Student: An arginine stands on a helix in this site, with a tyrosine and a glutamate nearby. The target is a DUF86 domain-containing protein: MSRDDAYLLDLLLMAKDAHEFTKNQTRESFLSDRKGQYAVIRCLEVIGEVSKRLSPETIRRFSSIEWSSMARMRDMLIHSYGKVDLDEIWDTVKEDIPHLIATLEPCIDEFERQ

The starting minibinder is: GVEAVLEEFREELEAGLHAIDPDIEQEAFASLDYGYFTIGAFVVLPADNSLYYFSYELEADDEFYEDPDYGDSLDEEEAEEAIEDIVAFIAAQ

Computed backbone of the complex, before any changes:
């Protein structure tokens, strides 16, 4: 498995986890669910960190993904002196994660075979 | 090994937060993820129920995945500074 393939697999798995943790929630229930909040926040940090490590070649291959937005997921978490905006977390998961999954999931067998 | 060193730092951060308020809602973590050591915490401030998230990336060698003694090469001063920063911030709130 190449370094970028391993990163893309990790990124896809974290995106699917973030989706799974929130798929049966409303915004209100998420704002009340501390363990779900912690889990989602960690998923988003990993997505942001891994995105920063991808090669330019991989970035071009998956150019339909807005990689600057993926990298900003970690920056969103640290920009407010640590204070978390849970509504922004919720919006990110509901608005940005589905495209990431839809783009990468068809390639999962390629990532795993490498 | 590295897991024991990371757990010692996690416990130190947890203890520092509890020294501010023994009932503080918190979850300290220290881990090796995706090629990097991290230390941090989730902390809930009771006055307004605000959630804070801290995550510090610690220096690591490119060879850390396969080195059973990698924890010994972790920059302990950097880890202590991260713990001090988190604890000082929460104490000031």

Tutor: That is the target's R42, and the binder lays a three-stranded sheet across it. Every structure and outcome here is computed, not measured.

Student: How would a binder carrying Y34I fare against the starting design?

Tutor: Likely better, so it becomes the running best. The loop tyrosine lies against target D10, V46 and V50, with a backbone hydrogen bond to R53. Isoleucine instead meets target A6 and Y7, which may suit a compact hydrophobe. Binder S31 also gains a hydrogen bond to target R42.

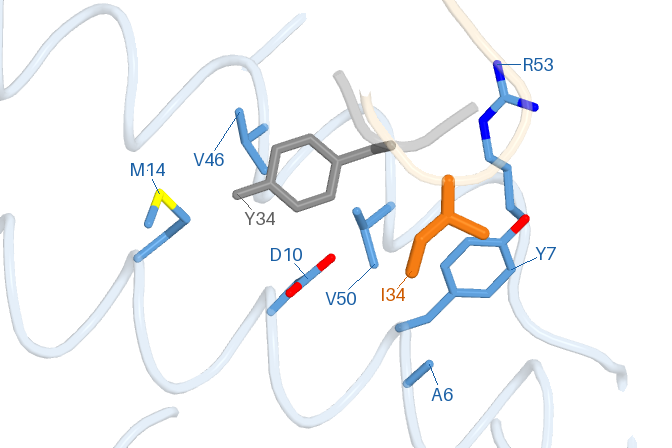
Y34I near target A6, Y7, V46 and V50, with the old side chain gray, the new orange and target residues blue. Dashes in these pictures mark polar contacts in a single prediction; the text counts only contacts that most of the models share.

Student: With Y36R and Y53E, is the binder stronger or weaker?

Tutor: Predicted weaker. On the middle strand, arginine puts a positive charge beside target R53. On the third strand, tyrosine covers target I41, R42, E45 and L77; glutamate trades that for salt bridges to R42 and R74 while approaching the like-charged E45. Either replacement could be responsible.

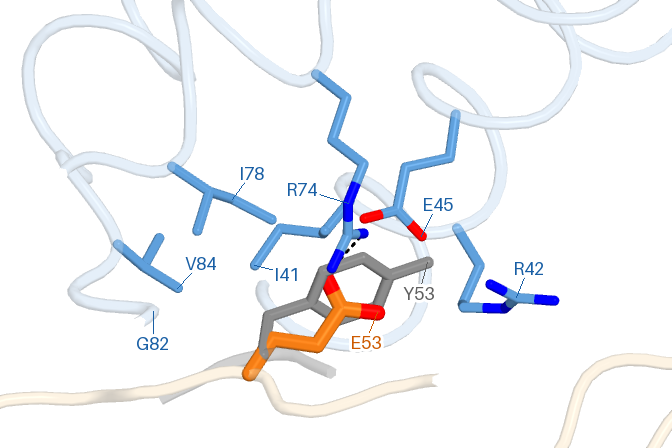
Y53E among target I41, R42, E45 and R74.

Student: Are Y36E and Y53G together enhancing, neutral or detrimental?

Tutor: Severely detrimental in the prediction, with no reliable pose. Both rings disappear, one from target E49 and R53, the other from around I41 and R42, plausibly removing too much contact surface.

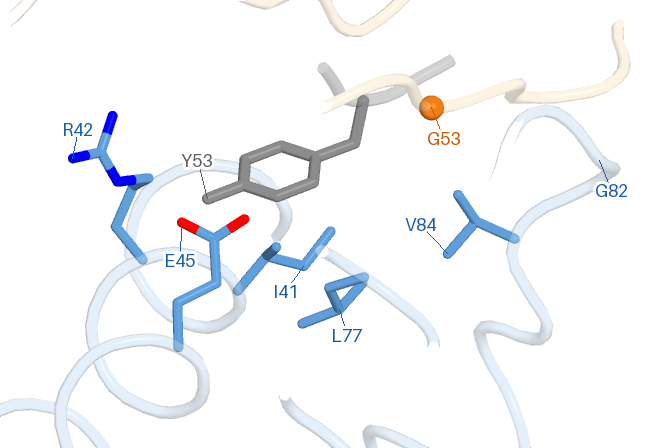
Y53G near target I41, R42, E45 and L77.

Student: How would I34D, Y36E, L51V and I83K fare?

Tutor: Likely far worse. Aspartate gives up the contacts with target A6 and Y7. Glutamate pairs with target R53 but sits near E49. Valine keeps the backbone bond to target V84 yet loses Y38, and binder position 83 makes no lasting contact either way. Lost packing may outweigh the salt bridge.

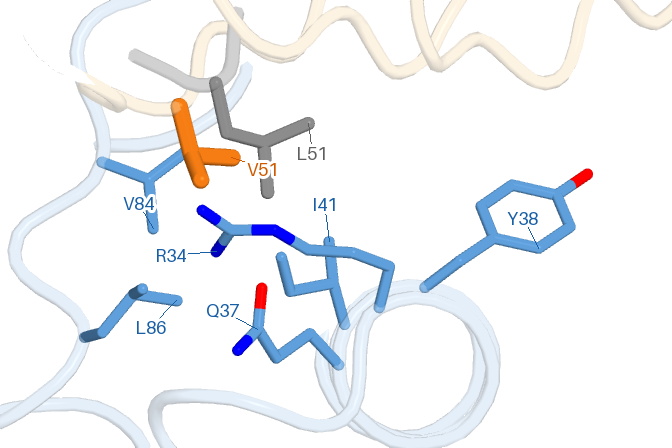
L51V near target Y38, V84 and L86.

Student: Stronger or weaker with Y53F and S55P?

Tutor: Predicted stronger, and both are carried forward. Phenylalanine preserves the tyrosine's packing and backbone bond to target G82, without the hydrogen bonds to R42 and E45. Proline exchanges serine's hydrogen bond to target E45 for packing against E45 and I78. This patch seems to reward nonpolar cover, though the credit can't be divided.

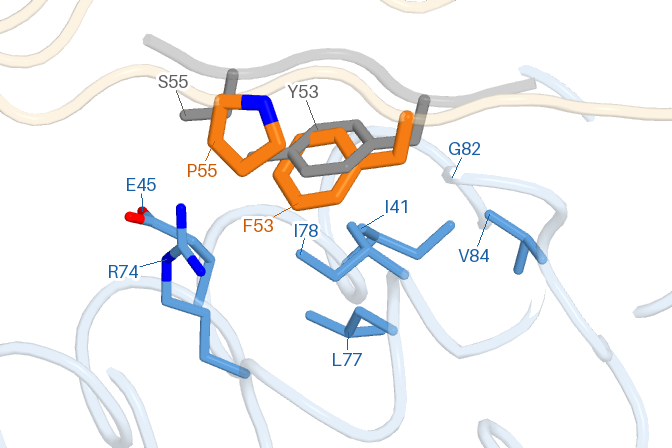
Y53F and S55P beside target I41, E45, L77 and I78.

Student: How would you classify T38E?

Tutor: Strongly detrimental to predicted affinity, leaving no trustworthy pose. The middle-strand threonine only grazes target R42 and E45. A longer, acidic side chain might crowd the interface or repel E45.

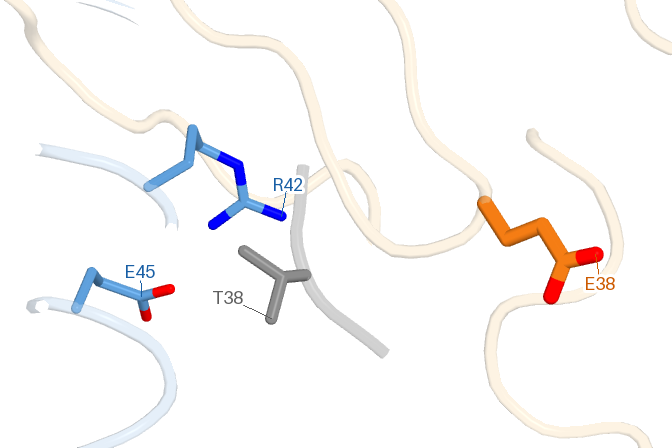
T38E laid onto the earlier pose, beside target R42 and E45.

Student: How would I34F, F42Y, E57D and F89Y compare with the running best?

Tutor: Likely much worse. Phenylalanine swaps target R3 for D10, V46 and V50, resembling the starting tyrosine. The new tyrosines add hydrogen bonds to the backbone of target Y38 and Y81. Aspartate keeps the salt bridge to target R74 but loses glutamate's packing. These contacts don't readily explain so large a drop.

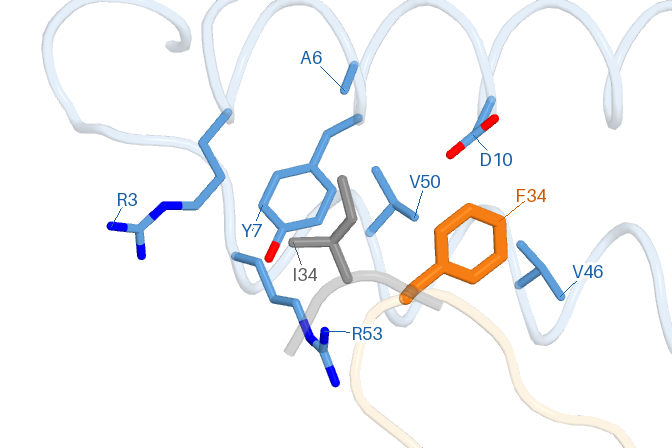
I34F near target R3, Y7, D10, V46 and V50.

Student: Would S31E, I34H, F42H and F89W give a stronger or weaker binder?

Tutor: Far weaker, as modelled, and no dependable pose emerges. The mutant alters serine's bond to target R42 and the hydrophobic contacts with Y7, I41 and Y81 all at once, so no culprit can be identified.

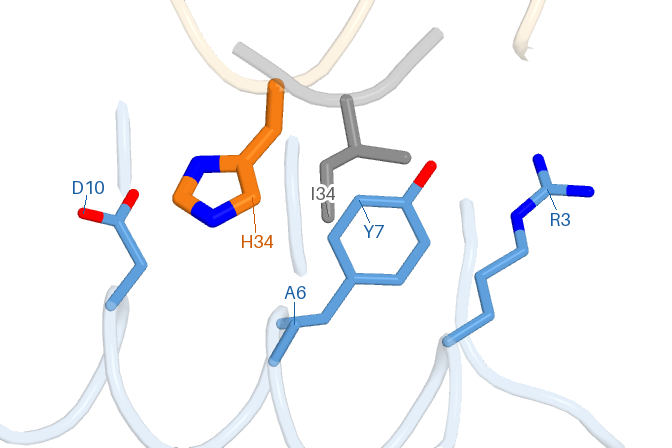
I34H near target R3, A6, Y7 and D10.

Student: What is the effect of E27H with E81A?

Tutor: Heavily detrimental, by the prediction. The first-strand glutamate rests on target Y38, but the binder shifts and histidine merely brushes K83. Binder position 81, in a helix, has no stable target contact before or after, so any effect from it is presumably indirect.

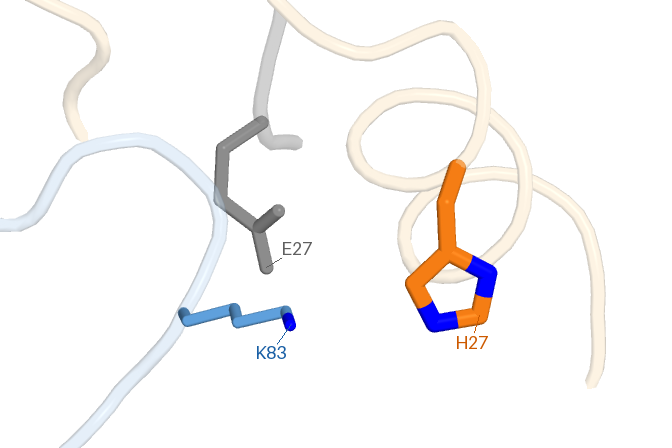
E27H near target K83, with the old binder laid onto the new pose.

Student: How would S31D fare?

Tutor: Likely far worse, with no credible pose. Serine hydrogen-bonds to target R42, and aspartate might seem a natural partner for arginine. Perhaps this first-strand position can't accommodate a carboxylate, but the contacts don't say why.

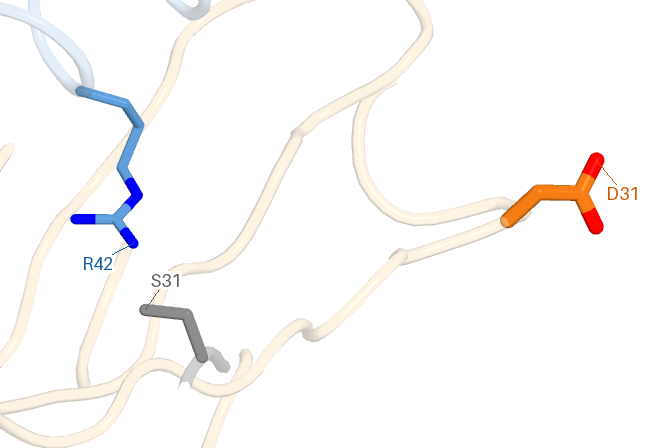
S31D laid onto the earlier pose, beside target R42.

Student: Stronger or weaker with E27H alone?

Tutor: Neither; predicted binding is comparable, and the running best stays. Histidine rests on target Y38 as glutamate does. That suggests the earlier drop comes from E81A or from the combination.

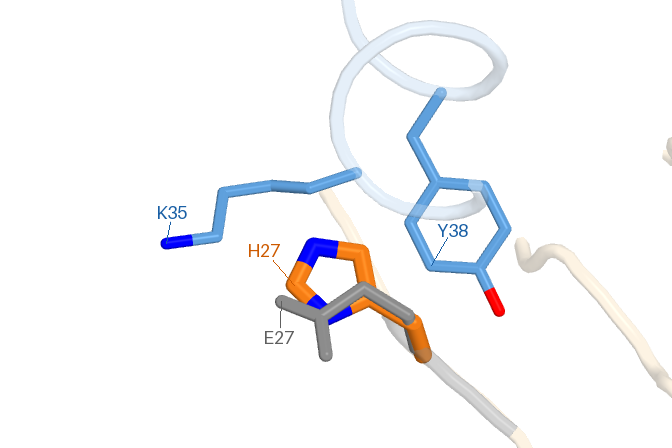
E27H beside target K35 and Y38.

Student: How do you classify S73E, D75L, E78Y and F89Q together?

Tutor: Predicted to be enhancing, so all four join the running best. They lie in the binder's third helix, and the first three make no persistent target contact. Glutamine only skims target Y81, where phenylalanine packs against it. Meanwhile binder Y52 gains target Y81, and binder F53 gains target I78. The sheet may settle differently, but no single replacement can be credited.

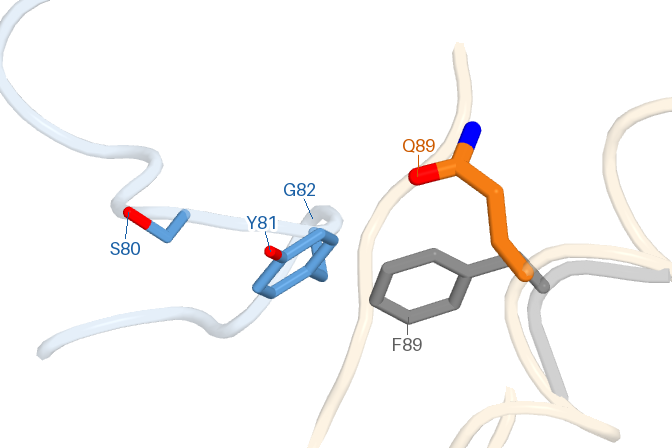
F89Q near target S80, Y81 and G82.

Student: How would E27M fare?

Tutor: Likely on par, so it isn't kept. Methionine leans on target Y38 just as glutamate and histidine do, suggesting this contact needs no charge.

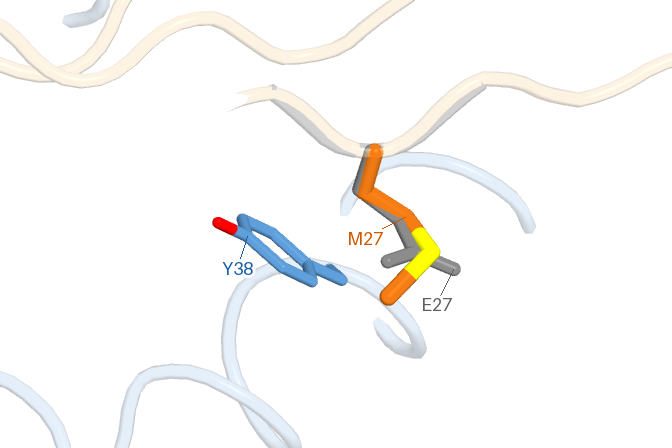
E27M beside target Y38.

Student: Stronger or weaker with F42L and Q93I?

Tutor: Expected to be weaker. On the middle strand, leucine retains target Y38 and I41 but loses R42, as does binder F53. The terminal isoleucine drops a faint contact with target Y81. Reduced cover over the arginine is a plausible cause, though not an isolated one.

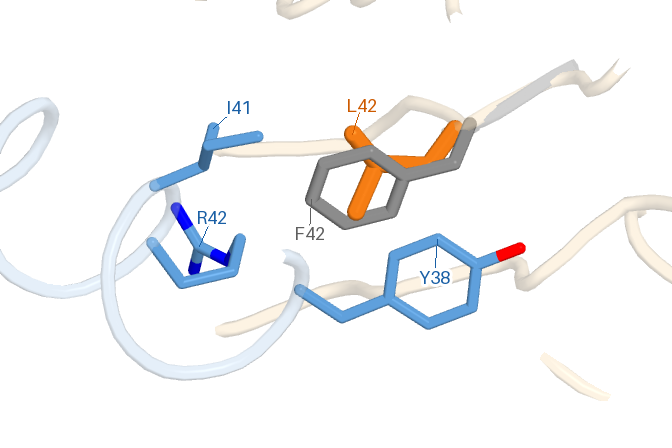
F42L near target Y38, I41 and R42.

Student: Is N49M enhancing, neutral or detrimental?

Tutor: Neutral in the prediction, and it isn't adopted. Asparagine bonds to target R34 through both side chain and backbone. Methionine keeps only the backbone bond, so the other appears dispensable.

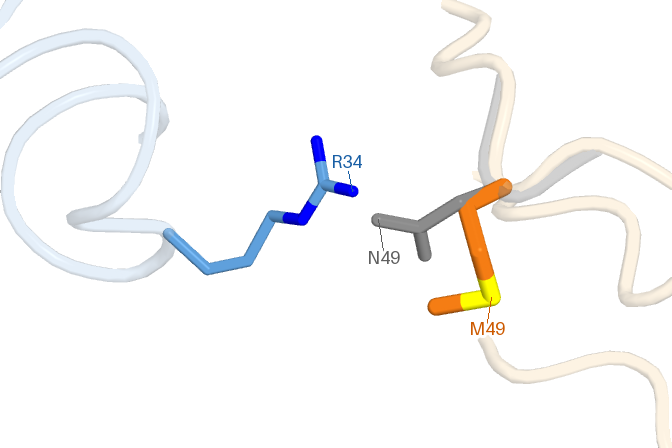
N49M beside target R34.

Student: How would E27K, S31H, L51Y and E57R fare?

Tutor: Likely far worse. Lysine still touches target Y38, and histidine still bonds to R42. Tyrosine extends leucine's contacts to target R34, Q37, I41 and L86. Arginine pairs with target E45 and E49, but faces R74, glutamate's former partner. Bulk or repulsion might be at fault; the added contacts don't explain the loss.

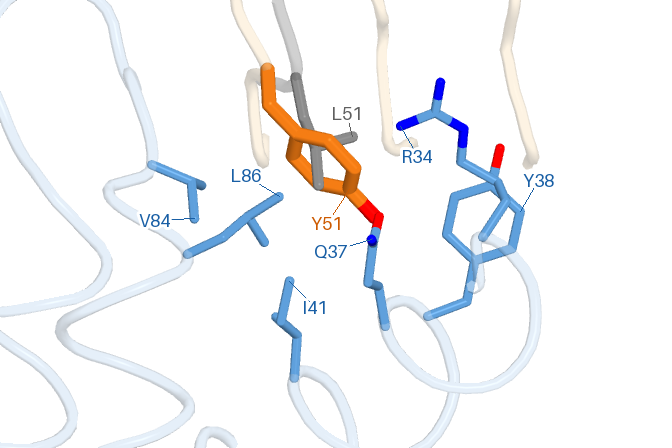
L51Y among target R34, Q37, Y38, I41, V84 and L86.

Student: Stronger or weaker with F29L, L51P, F53Y and P55Y?

Tutor: Predicted to be much weaker. Leucine still meets target R42, and proline keeps Y38 and V84. The tyrosines hydrogen-bond to target R42 and E45, but binder position 53 loses its backbone bond to target G82. Proline, lacking an amide hydrogen, may disturb this strand's pairing, though the other replacements could contribute.

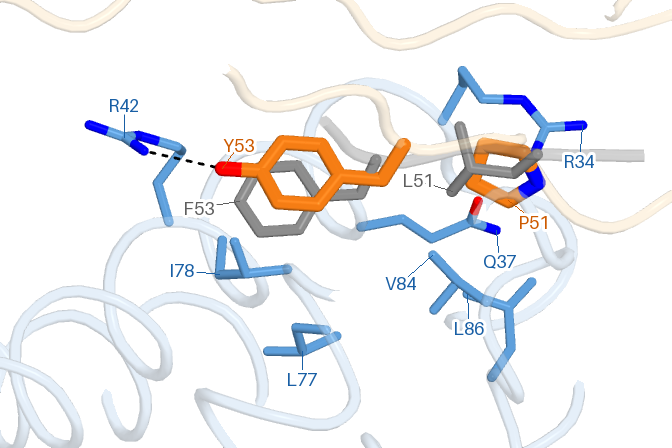
F53Y and L51P near target R42, L77, I78 and V84.

Student: Which design is best overall?

Tutor: The one combining Y34I, Y53F, S55P, S73E, D75L, E78Y and F89Q. It has a confident modelled interface and is predicted to bind far better than the start: GVEAVLEEFREELEAGLHAIDPDIEQEAFASLDIGYFTIGAFVVLPADNSLYFFPYELEADDEFYEDPDYGDELLEEYAEEAIEDIVAQIAAQ

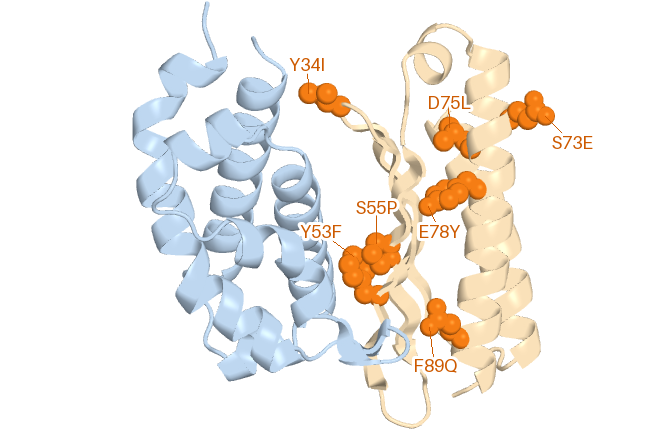
The final complex, target pale blue and binder pale orange, with side chains changed from the start as orange spheres.

Student: So what does this target want from a binder?

Tutor: The predictions favor a strand whose backbone pairs with target G82 and V84, and hydrophobic cover over target Y38, I41, R42 and I78. The binder supplies that through F42, L51, F53 and P55, with F29 also against target R42. They favor a compact hydrophobe at binder position 34 against target Y7, and a small, neutral serine at 31. Keeping binder Y36 against target E49 and R53 looks prudent, though it never changes alone. Binder positions 27 and 49 tolerate some variety.

The clearest things to avoid are aspartate at binder position 31 and glutamate at 38. Mutants that remove the rings at binder 36, 42 or 53 also fare poorly, always alongside other changes. Extra salt bridges or hydrogen bonds offer no guarantee of better predicted binding.